# Nanobody design against a Rhodococcus O-methyltransferase

Target, an O-methyltransferase from Rhodococcus (possibly one domain of it): MTTPGPISATETRLAGTFDERSAGDKLASVMARTVGAKRVLIVDPVDGESTAHAVRAVGPRGRVVTLVATEAAADTVRSSLDEELAARVDLMVGEPLTTLARIRADDDSLFGVIDLHLRRIARDGPVDAGAQYVEWALVLGRPGTVLIADGVVGDGAVDTDGPAGDTLRAMLNLVAAHPRLDGTAVQTVGVHGRDGLLLAVITD

Starting nanobody, numbered sequentially along the chain: QVQLVESGGGLVQPRGSLRLSCAASGFPVSDAIVSWYRQAPGKEREMVSTISGYTGSTNYSDSVKGRFTISRDNAKNTVYLHMNSLKPEDTAVYYCNAALGRGSPWGQGTQVTVSS

Here is the predicted structure of the unmutated complex.
């Protein structure tokens, strides 16, 4: 098992300049502004930073839906939100592969940005869980929707033998093969380190 | 025009079995995420099981894991829900839904009643 190396002084300065605590915290919000998203879906984040940035980005008429597996994770997300921001976040608690189906059943509004956090599900879920998240993104998004997935490139996580690496590879293989997705990888930095992310768009 | 038609519901005794069918027309079931939902009187509709279109992966709610199995027959363009070890709590109208990216057709529902 390898751990990420320390970020350089230059990377530390960049992370501080943009107020980015964990790598990738702001990518969904930047993309939301870029494509004019009114709805952003955030799946399984470890804290509330990406949610807070995304809800600022969608503006007063926009909303963020954030899915977390446990009430403890929900409390962590809530702690990053003041009352104004919290009023524009739909926080859903439960296993995300179950709660994703509830979104589909009750709401036909489509998301402009879908931000997948894979750490928990790569560790604890079935090997095809990441690919299933991508399939949900294809039905919850529209042409032009930006798909982001974290933890897939940085520090060799995708090359790790075992279930977590298998999960990430299955997801990446789906994205690479799927006729409606065009994807690439980017590396971002935060105060707590680097992460490689999948960045993709739904093409039709 | 896309459609889903459920069938196979009925009255069954506890610990009995039923097979529900969701026949699709106007699109291949393999292009969709197909889910079974149920709604008991006075309760909100809840997800029961899902089968993914591209990968064929399946998911189940905790209340039905180990008792229900979702499957798909692409040649018949039909998704099935095999329900075993039925309990009075499983009494509900069961609906299928297909998520297609454009439109999300629902069936009309089929009643399952498990007598106590």
């Amino acid at each position: 098992m390898t751990t990420p190396g320390p970020i350089s002084a230059t990377e530390t300065r960049l992370a501080g300049t943009f107020d980015e605590r964990s790598a990738g915290d702001k990518l969904a919000s930047v993309m939301a502004r870029t494509v004019g998203a009114k709805r952003v879906l955030i799946v399984d984040p470890v804290d509330g930073e990406s949610t807070a940035h995304a809800v600022r980005a969608v503006g007063p008429r926009g909303r963020v839906v954030t899915l977390v597996a446990t009430e403890a994770a929900a409390d962590t997300v809530r702690s990053s939100l003041d009352e104004e921001l919290a009023a524009r976040v739909d926080l859903m608690v439960g296993e995300p592969l179950t709660t994703l189906a509830r979104i589909r059943a009750d709401d036909d509004s489509l998301f402009g940005v879908i931000d997948l956090h894979l750490r928990r599900i790569a560790r604890d879920g079935p090997v095809d869980a990441g690919a299933q998240y991508v399939e949900w993104a294809l039905v919850l998004g529209r042409p032009g929707t930006v798909l982001i997935a974290d933890g897939v490139v940085g520090d060799g996580a995708v090359d790790t033998d075992g279930p977590a690496g298998d999960t990430l590879r299955a997801m990446l293989n789906l994205v690479a093969a799927h006729p409606r997705l065009d994807g690439t990888a980017v590396q971002t930095v935060g105060v707590h380190g680097r992460d490689g992310l999948l960045l993709a768009v739904i093409t039709d | 025009q896309v459609q889903l038609v459920e069938s196979g519901g009925g009255l069954v005794q506890p610990r009995g079995s039923l097979r529900l069918s969701c026949a699709a027309s106007g699109f291949p079931v393999s292009d969709a995420i197909v889910s079974w939902y149920r709604q008991a009187p006075g309760k909100e509709r809840e997800m029961v099981s899902t089968i993914s279109g591209y990968t064929g992966s399946t998911n189940y709610s905790d209340s039905v894991k180990g008792r229900f199995t979702i499957s798909r027959d692409n040649a018949k363009n039909t998704v099935y829900l095999h329900m075993n070890s039925l309990k009075p709590e499983d009494t509900a109208v069961y609906y299928c839904n297909a998520a297609l990216g454009r439109g999300s057709p629902w069936g009309q529902g089929t009643q399952v009643t498990v007598s106590s």

All structures and binding outcomes here are computed predictions, with no affinity measurements behind them.

## CDR3 and CDR1

S104A is predicted to leave binding about the same. The binder's Ser104, in CDR3, hydrogen-bonds to the target's Arg104, whereas alanine has no hydroxyl and makes no steady contact. Elsewhere, the binder's Thr55 gains a hydrogen bond and packing with the target's Asp128, while its Ile33 loses contact with the target's Val139 and its Tyr54 stops packing against Glu135 and His178. The serine's bond appears dispensable, though these shifts may mask its loss. The starting design remains the parent, the best design so far and the one on which the next mutant is built.

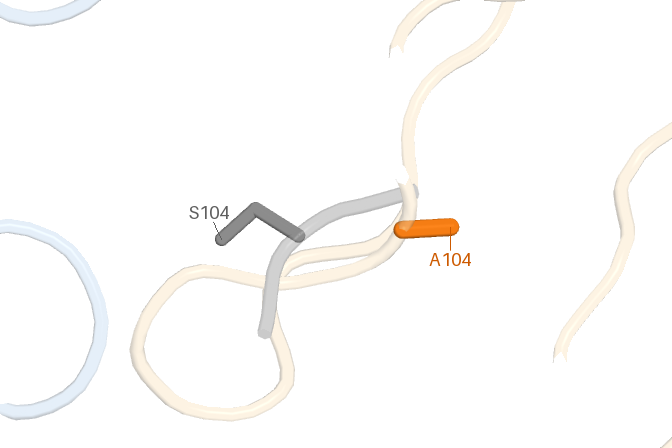
S104A with the old binder laid onto the new pose, the old side chain in gray and the new in orange; target residues, blue in close-ups, are too distant to be drawn here. Here and below, any dashes link polar atoms that lie close in one sampled model; a bond that most other predictions lack is treated as absent in the text.

The mutant with I33F, N97Y and G101V is expected to be a much weaker binder. In the parent, Ile33 of CDR1 rests against the target's Glu135, Trp136 and Val139. In CDR3, Asn97 hydrogen-bonds to the target's Arg104, and Gly101 grazes its Leu110, Leu138 and Val139. The mutant cannot be placed on the target with confidence. All three replacements add bulk, so crowding is plausible, but none can be singled out and none is kept.

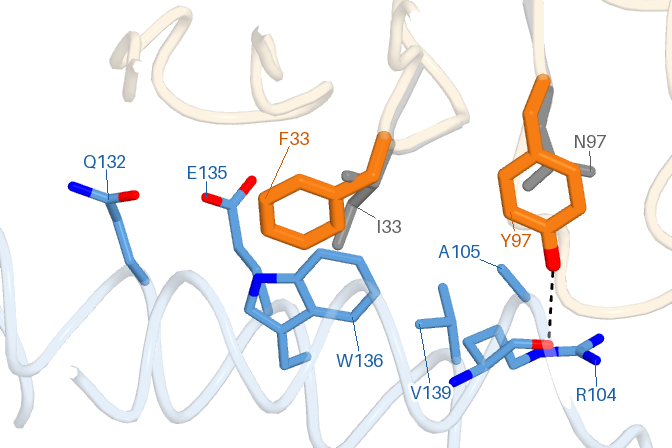
I33F and N97Y, with target residues including Arg104, Glu135, Trp136 and Val139.

## CDR2 and the helix carrying Glu135

S57E is predicted to impair binding severely. The binder's Ser57, in CDR2, hydrogen-bonds to the target's Asp128 and lies against Gln132. With glutamate there, no reliable binding pose emerges. A small hydroxyl suits an aspartate partner, while a longer, negatively charged side chain probably repels it and may also crowd Gln132. Ser57 stays.

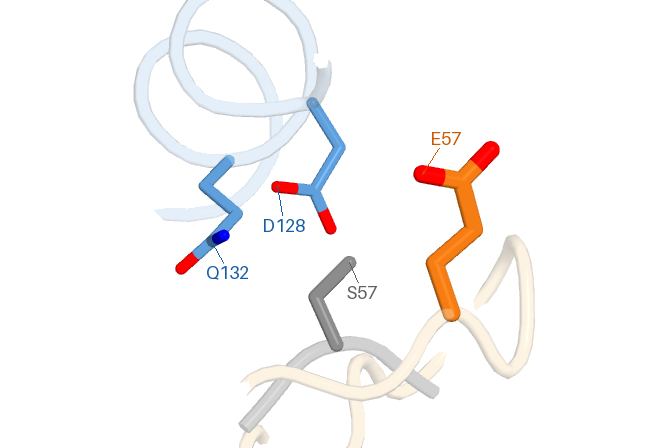
S57E, with the target's Asp128 and Gln132.

Together, S52T and Y54F are predicted to strengthen binding greatly. The binder's Ser52 only brushes the target's Gln132 and Glu135, but Thr52 both hydrogen-bonds to Glu135 and packs against it. Threonine's extra methyl may help hold the hydroxyl toward the carboxylate. At binder position 54, either aromatic residue makes a backbone hydrogen bond to Glu135 and contacts the target's Leu174 and His178. Tyrosine also leans on Glu135, whereas phenylalanine contacts Pro179 instead, and a ring without a hydroxyl plausibly suits this fairly nonpolar patch. The gain belongs to the pair, which is carried forward in the new parent.

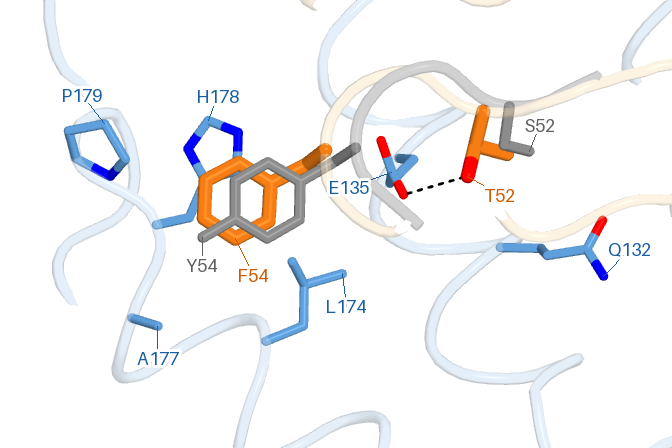
S52T and Y54F, with target residues including Glu135, Leu174, His178 and Pro179.

Combining G53R, F54G and G56A is expected to reduce affinity sharply. In the parent's CDR2, Gly53 and Phe54 bond to the target's Glu135 through their backbones, the Phe54 ring covers the patch around Leu174, and Gly56 lies at the edge of contact with Glu135. The mutant has no dependable pose. It loses the ring and also two glycines that may let the loop turn tightly around the glutamate, and these effects cannot be separated. The parent is retained.

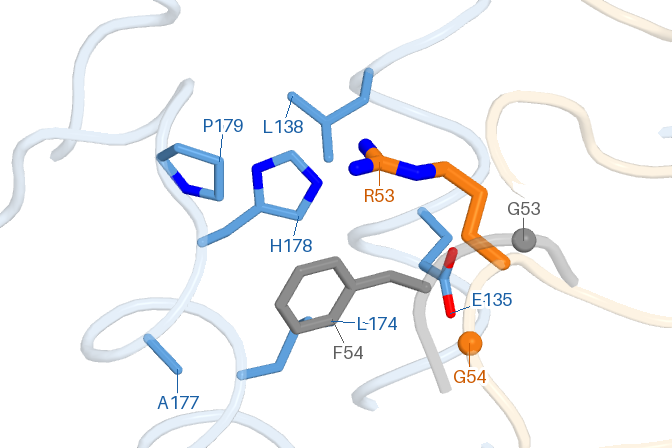
G53R and F54G, with the mutant laid onto the parent's pose and target residues including Glu135, Leu174, His178 and Pro179.

With I33S, T55Y and G103A, the nanobody is expected to be a far weaker binder. Serine is too small to reproduce much of Ile33's packing against the target's Glu135, Trp136 and Val139. Tyrosine displaces the binder's Thr55, which bonds to Glu135 through both backbone and side chain, while Gly103 in CDR3 has no steady contact to lose. The prediction settles on no convincing complex. The two replacements at contact positions are the likelier causes, although neither is tested alone, and all three are dropped.

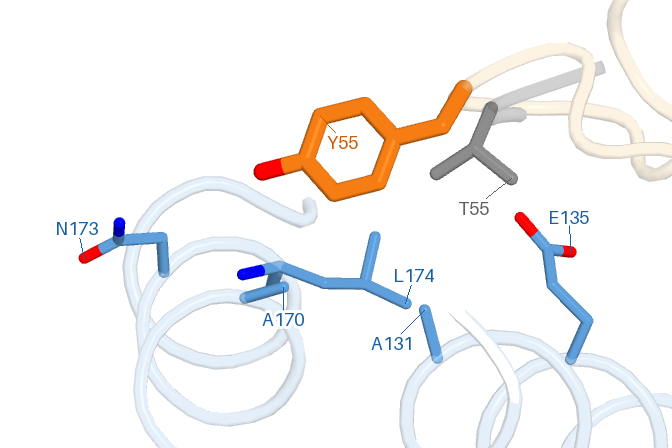
T55Y, with the target's Ala131, Glu135, Ala170, Asn173 and Leu174.

## The three loops across the helical face

S30T, L100R and R102T are jointly predicted to improve binding. Binder positions 30, in CDR1, and 102, in CDR3, have no steady target contact before or after. Leu100 of the binder skims the target's Val139, and Arg100 skims both Val139 and Arg104. The clearer changes lie elsewhere: the binder's framework Tyr37 gains packing against the target's Ala101, and its Thr58 gains a backbone hydrogen bond to Gln132. The nanobody may sit slightly differently, but contacts at the replaced positions do not explain the result. This mutant becomes the parent.

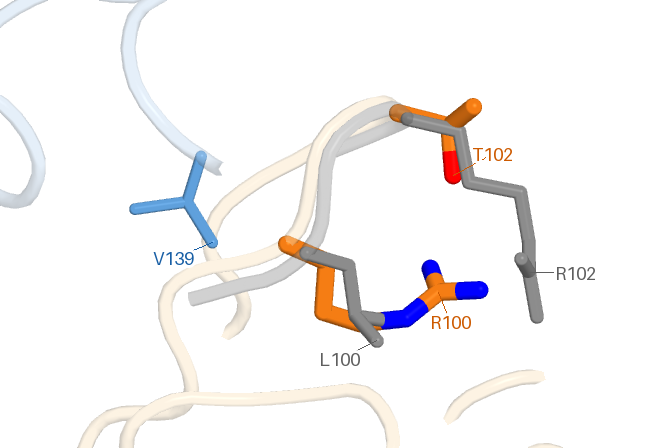
L100R and R102T, with the target's Val139.

The combination of F54Y, A99L and S104Q is predicted to weaken binding greatly. Back at binder position 54, tyrosine keeps the backbone bond but again trades the target's Pro179 for packing against Glu135. In CDR3, Ala99 fits against the target's Arg104, Trp136 and Val139, while the larger leucine holds only the latter two. Gln104 loses the serine's light touch on the target's Arg104 and Ala105. Three other binder-to-target contacts also disappear: Ile33 with Glu135, Thr58 with Gln132, and Asn59 with Leu97. Such scattered losses suggest that the binder is nudged out of position. The result fits a preference for Phe54 without isolating it, and the parent stands.

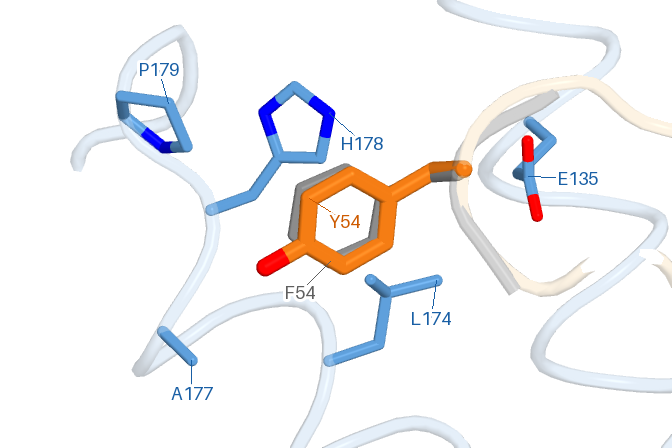
F54Y, with the target's Glu135, Leu174, Ala177, His178 and Pro179.

I33Y, G53Y and S104Y together are expected to reduce affinity drastically. They put a tyrosine in each CDR, replacing the well-packed Ile33, the Gly53 whose backbone bonds to the target's Glu135, and the peripheral Ser104. No trustworthy pose is found. Positions 33 and 53 already lie close against the target and may lack room for a ring, though the cause is unresolved. These replacements are discarded.

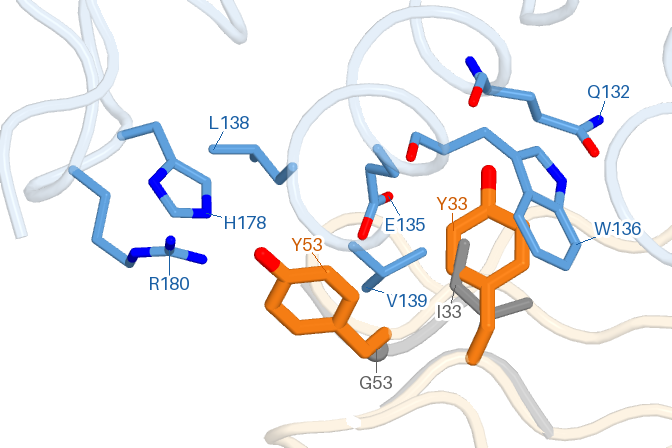
I33Y and G53Y, with the mutant laid onto the parent's pose and target residues including Glu135, Trp136 and Val139.

T58K is expected to have little effect on affinity. The binder's Thr58, in CDR2, makes a backbone hydrogen bond to the target's Gln132, whereas lysine only brushes Gln132 and Asp128. Packing between the binder's Tyr37 and the target's Ala101 is also lost. Lysine forms no salt bridge with the nearby aspartate, and the two lost contacts seem to matter little here. The parent keeps Thr58.

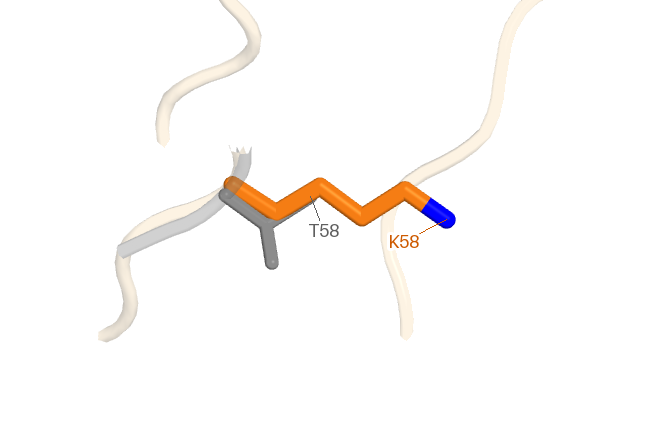
T58K, with no target residue near enough to be drawn.

The mutant carrying S35I, F54G and T55R is expected to be a weaker binder. In CDR1, Ile35 turns the serine's marginal contact with the target's Ala101 and Trp136 into real packing. In CDR2, Gly54 preserves the backbone bond to Glu135 but leaves Leu174, His178 and Pro179 without the ring. Arg55 also keeps its backbone bond and lies against the target's Ala131 and Glu135, yet loses the threonine's side-chain bond, despite a charge that could complement the glutamate. The bond from the binder's Thr58 to Gln132 goes too. The CDR2 losses probably outweigh anything isoleucine adds, and the parent is unchanged.

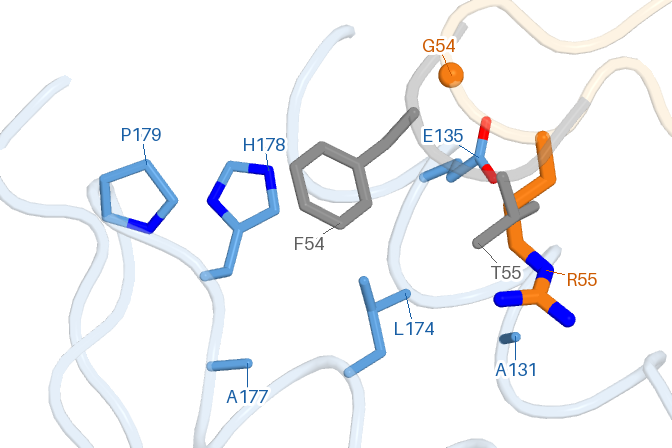
F54G and T55R, with target residues including Ala131, Glu135, Leu174, His178 and Pro179.

## CDR3 beside the target's Arg104 and Val139

G101S is predicted to strengthen binding. The binder's Gly101 only grazes the target's Arg104, Leu110 and Val139, while serine packs against Val139. A small side chain may fill space that glycine leaves empty, or make the loop less flexible. The gain comes even though the binder's Tyr37 stops packing against the target's Ala101. Ser101 is carried forward in the new parent.

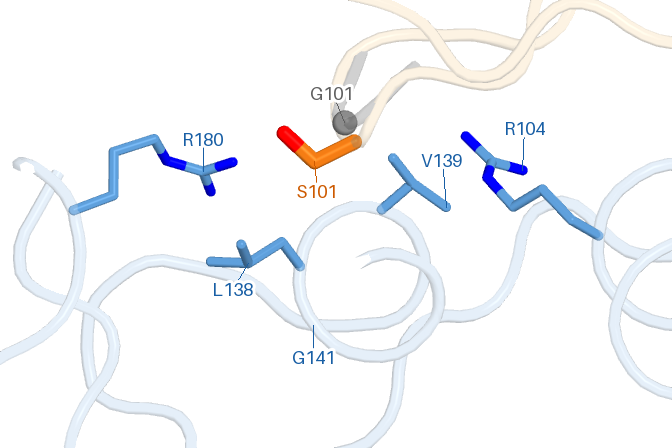
G101S, with the target's Arg104, Leu138, Val139, Gly141 and Arg180.

On this parent, S104A is predicted neither to improve nor to impair binding appreciably. The binder's Ser104 now packs against the target's Arg104, and alanine does the same. As in the starting design, the hydroxyl appears unnecessary. Serine is left in place.

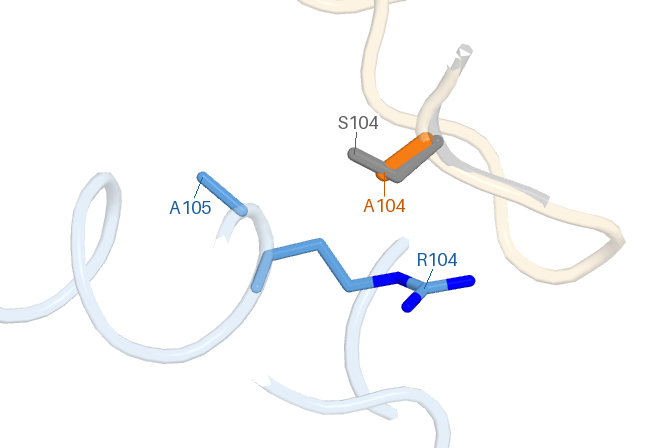
S104A, with the target's Arg104 and Ala105.

T55Q with S101T is expected to bind about as well as the parent. The binder's Gln55 retains the backbone bond to the target's Glu135 and exchanges the side-chain bond for contact with Leu174. Its Thr101 gives up packing against Val139, but bonds through its backbone to the target's Arg104 and through its hydroxyl to the backbones of Leu138 and Gly141. Gains and losses may cancel, so the added hydrogen bonds bring no net advantage. Neither replacement is adopted.

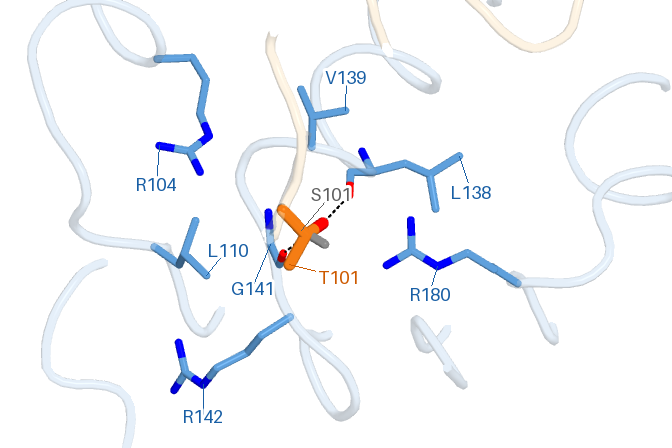
T55Q and S101T are shown only at position 101, with target residues including Arg104, Leu138, Val139 and Gly141.

S101A is predicted to leave affinity essentially unchanged. The binder's Ala101 loses the packing against Val139 and instead makes a backbone hydrogen bond to the target's Arg104, while the binder's Ser104 gains a bond to that arginine's backbone. Since alanine matches serine, the advantage over glycine probably comes from having a small side chain, and not from the hydroxyl or any one contact. Ser101 remains.

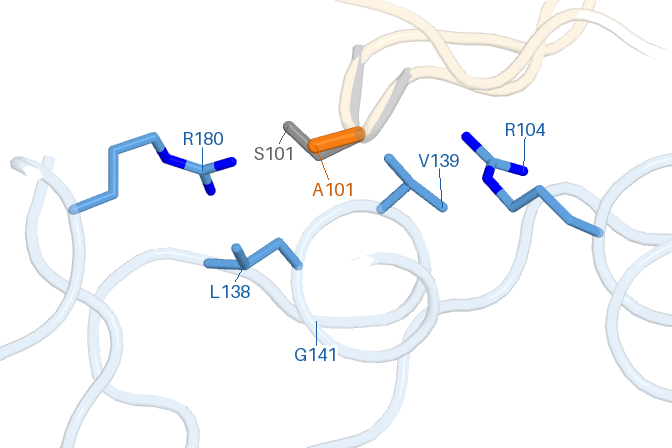
S101A, with the target's Arg104, Leu138, Val139, Gly141 and Arg180.

T102I is expected to make the nanobody neither a stronger nor a weaker binder. At this CDR3 position, both threonine and isoleucine make only glancing contact with the target's Arg104. The side chain seems too peripheral for its polarity to matter, and Thr102 is retained.

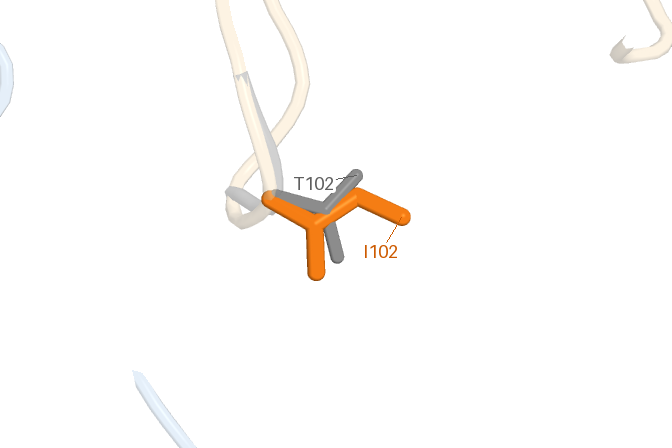
T102I, with no target residue close enough to appear.

## What the target wants from a binder

The best design overall carries S30T, S52T, Y54F, L100R, G101S and R102T. It has a confidently modelled interface and is expected to be a much stronger binder than the starting nanobody.

Final sequence: QVQLVESGGGLVQPRGSLRLSCAASGFPVTDAIVSWYRQAPGKEREMVSTITGFTGSTNYSDSVKGRFTISRDNAKNTVYLHMNSLKPEDTAVYYCNAARSTGSPWGQGTQVTVSS

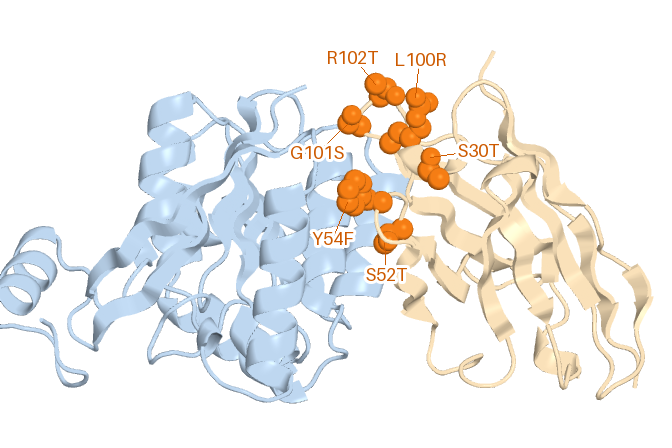
The whole final complex, with the target pale blue, the binder pale orange and the side chains that differ from the start as orange spheres.

The predictions favor a CDR2 that surrounds the target's Glu135 with hydrogen-bond donors: the backbones of binder residues 53 to 55 and the hydroxyls of Thr52 and Thr55. The Thr55 hydroxyl may be the more negotiable, since glutamine is tolerated there alongside S101T. Next to this cluster, they favor a nonpolar ring, Phe54, against the target's Leu174, Ala177, His178 and Pro179. They also favor a small, uncharged donor, Ser57, facing the target's Asp128 and Gln132.

The rest of the modelled interface relies largely on compact side chains. The binder's Ile33 covers the target's Glu135, Trp136 and Val139, and its Ala99 fits against Arg104 and Trp136. Binder position 101 does better with serine than with glycine, and alanine serves about equally. Position 104 accepts serine or alanine, and position 102 threonine or isoleucine. From the framework, Tyr37 bonds to the backbone of the target's Ala101, while Met47 and Trp106 rest on its Thr98 and Ala105.

The clearest thing the predictions disfavor is glutamate at binder position 57, facing the target's Asp128. They also argue against replacing Ile33 with a ring or a serine, enlarging Gly53 or Ala99, and stripping the ring from position 54, although those warnings all come from mutants with several replacements.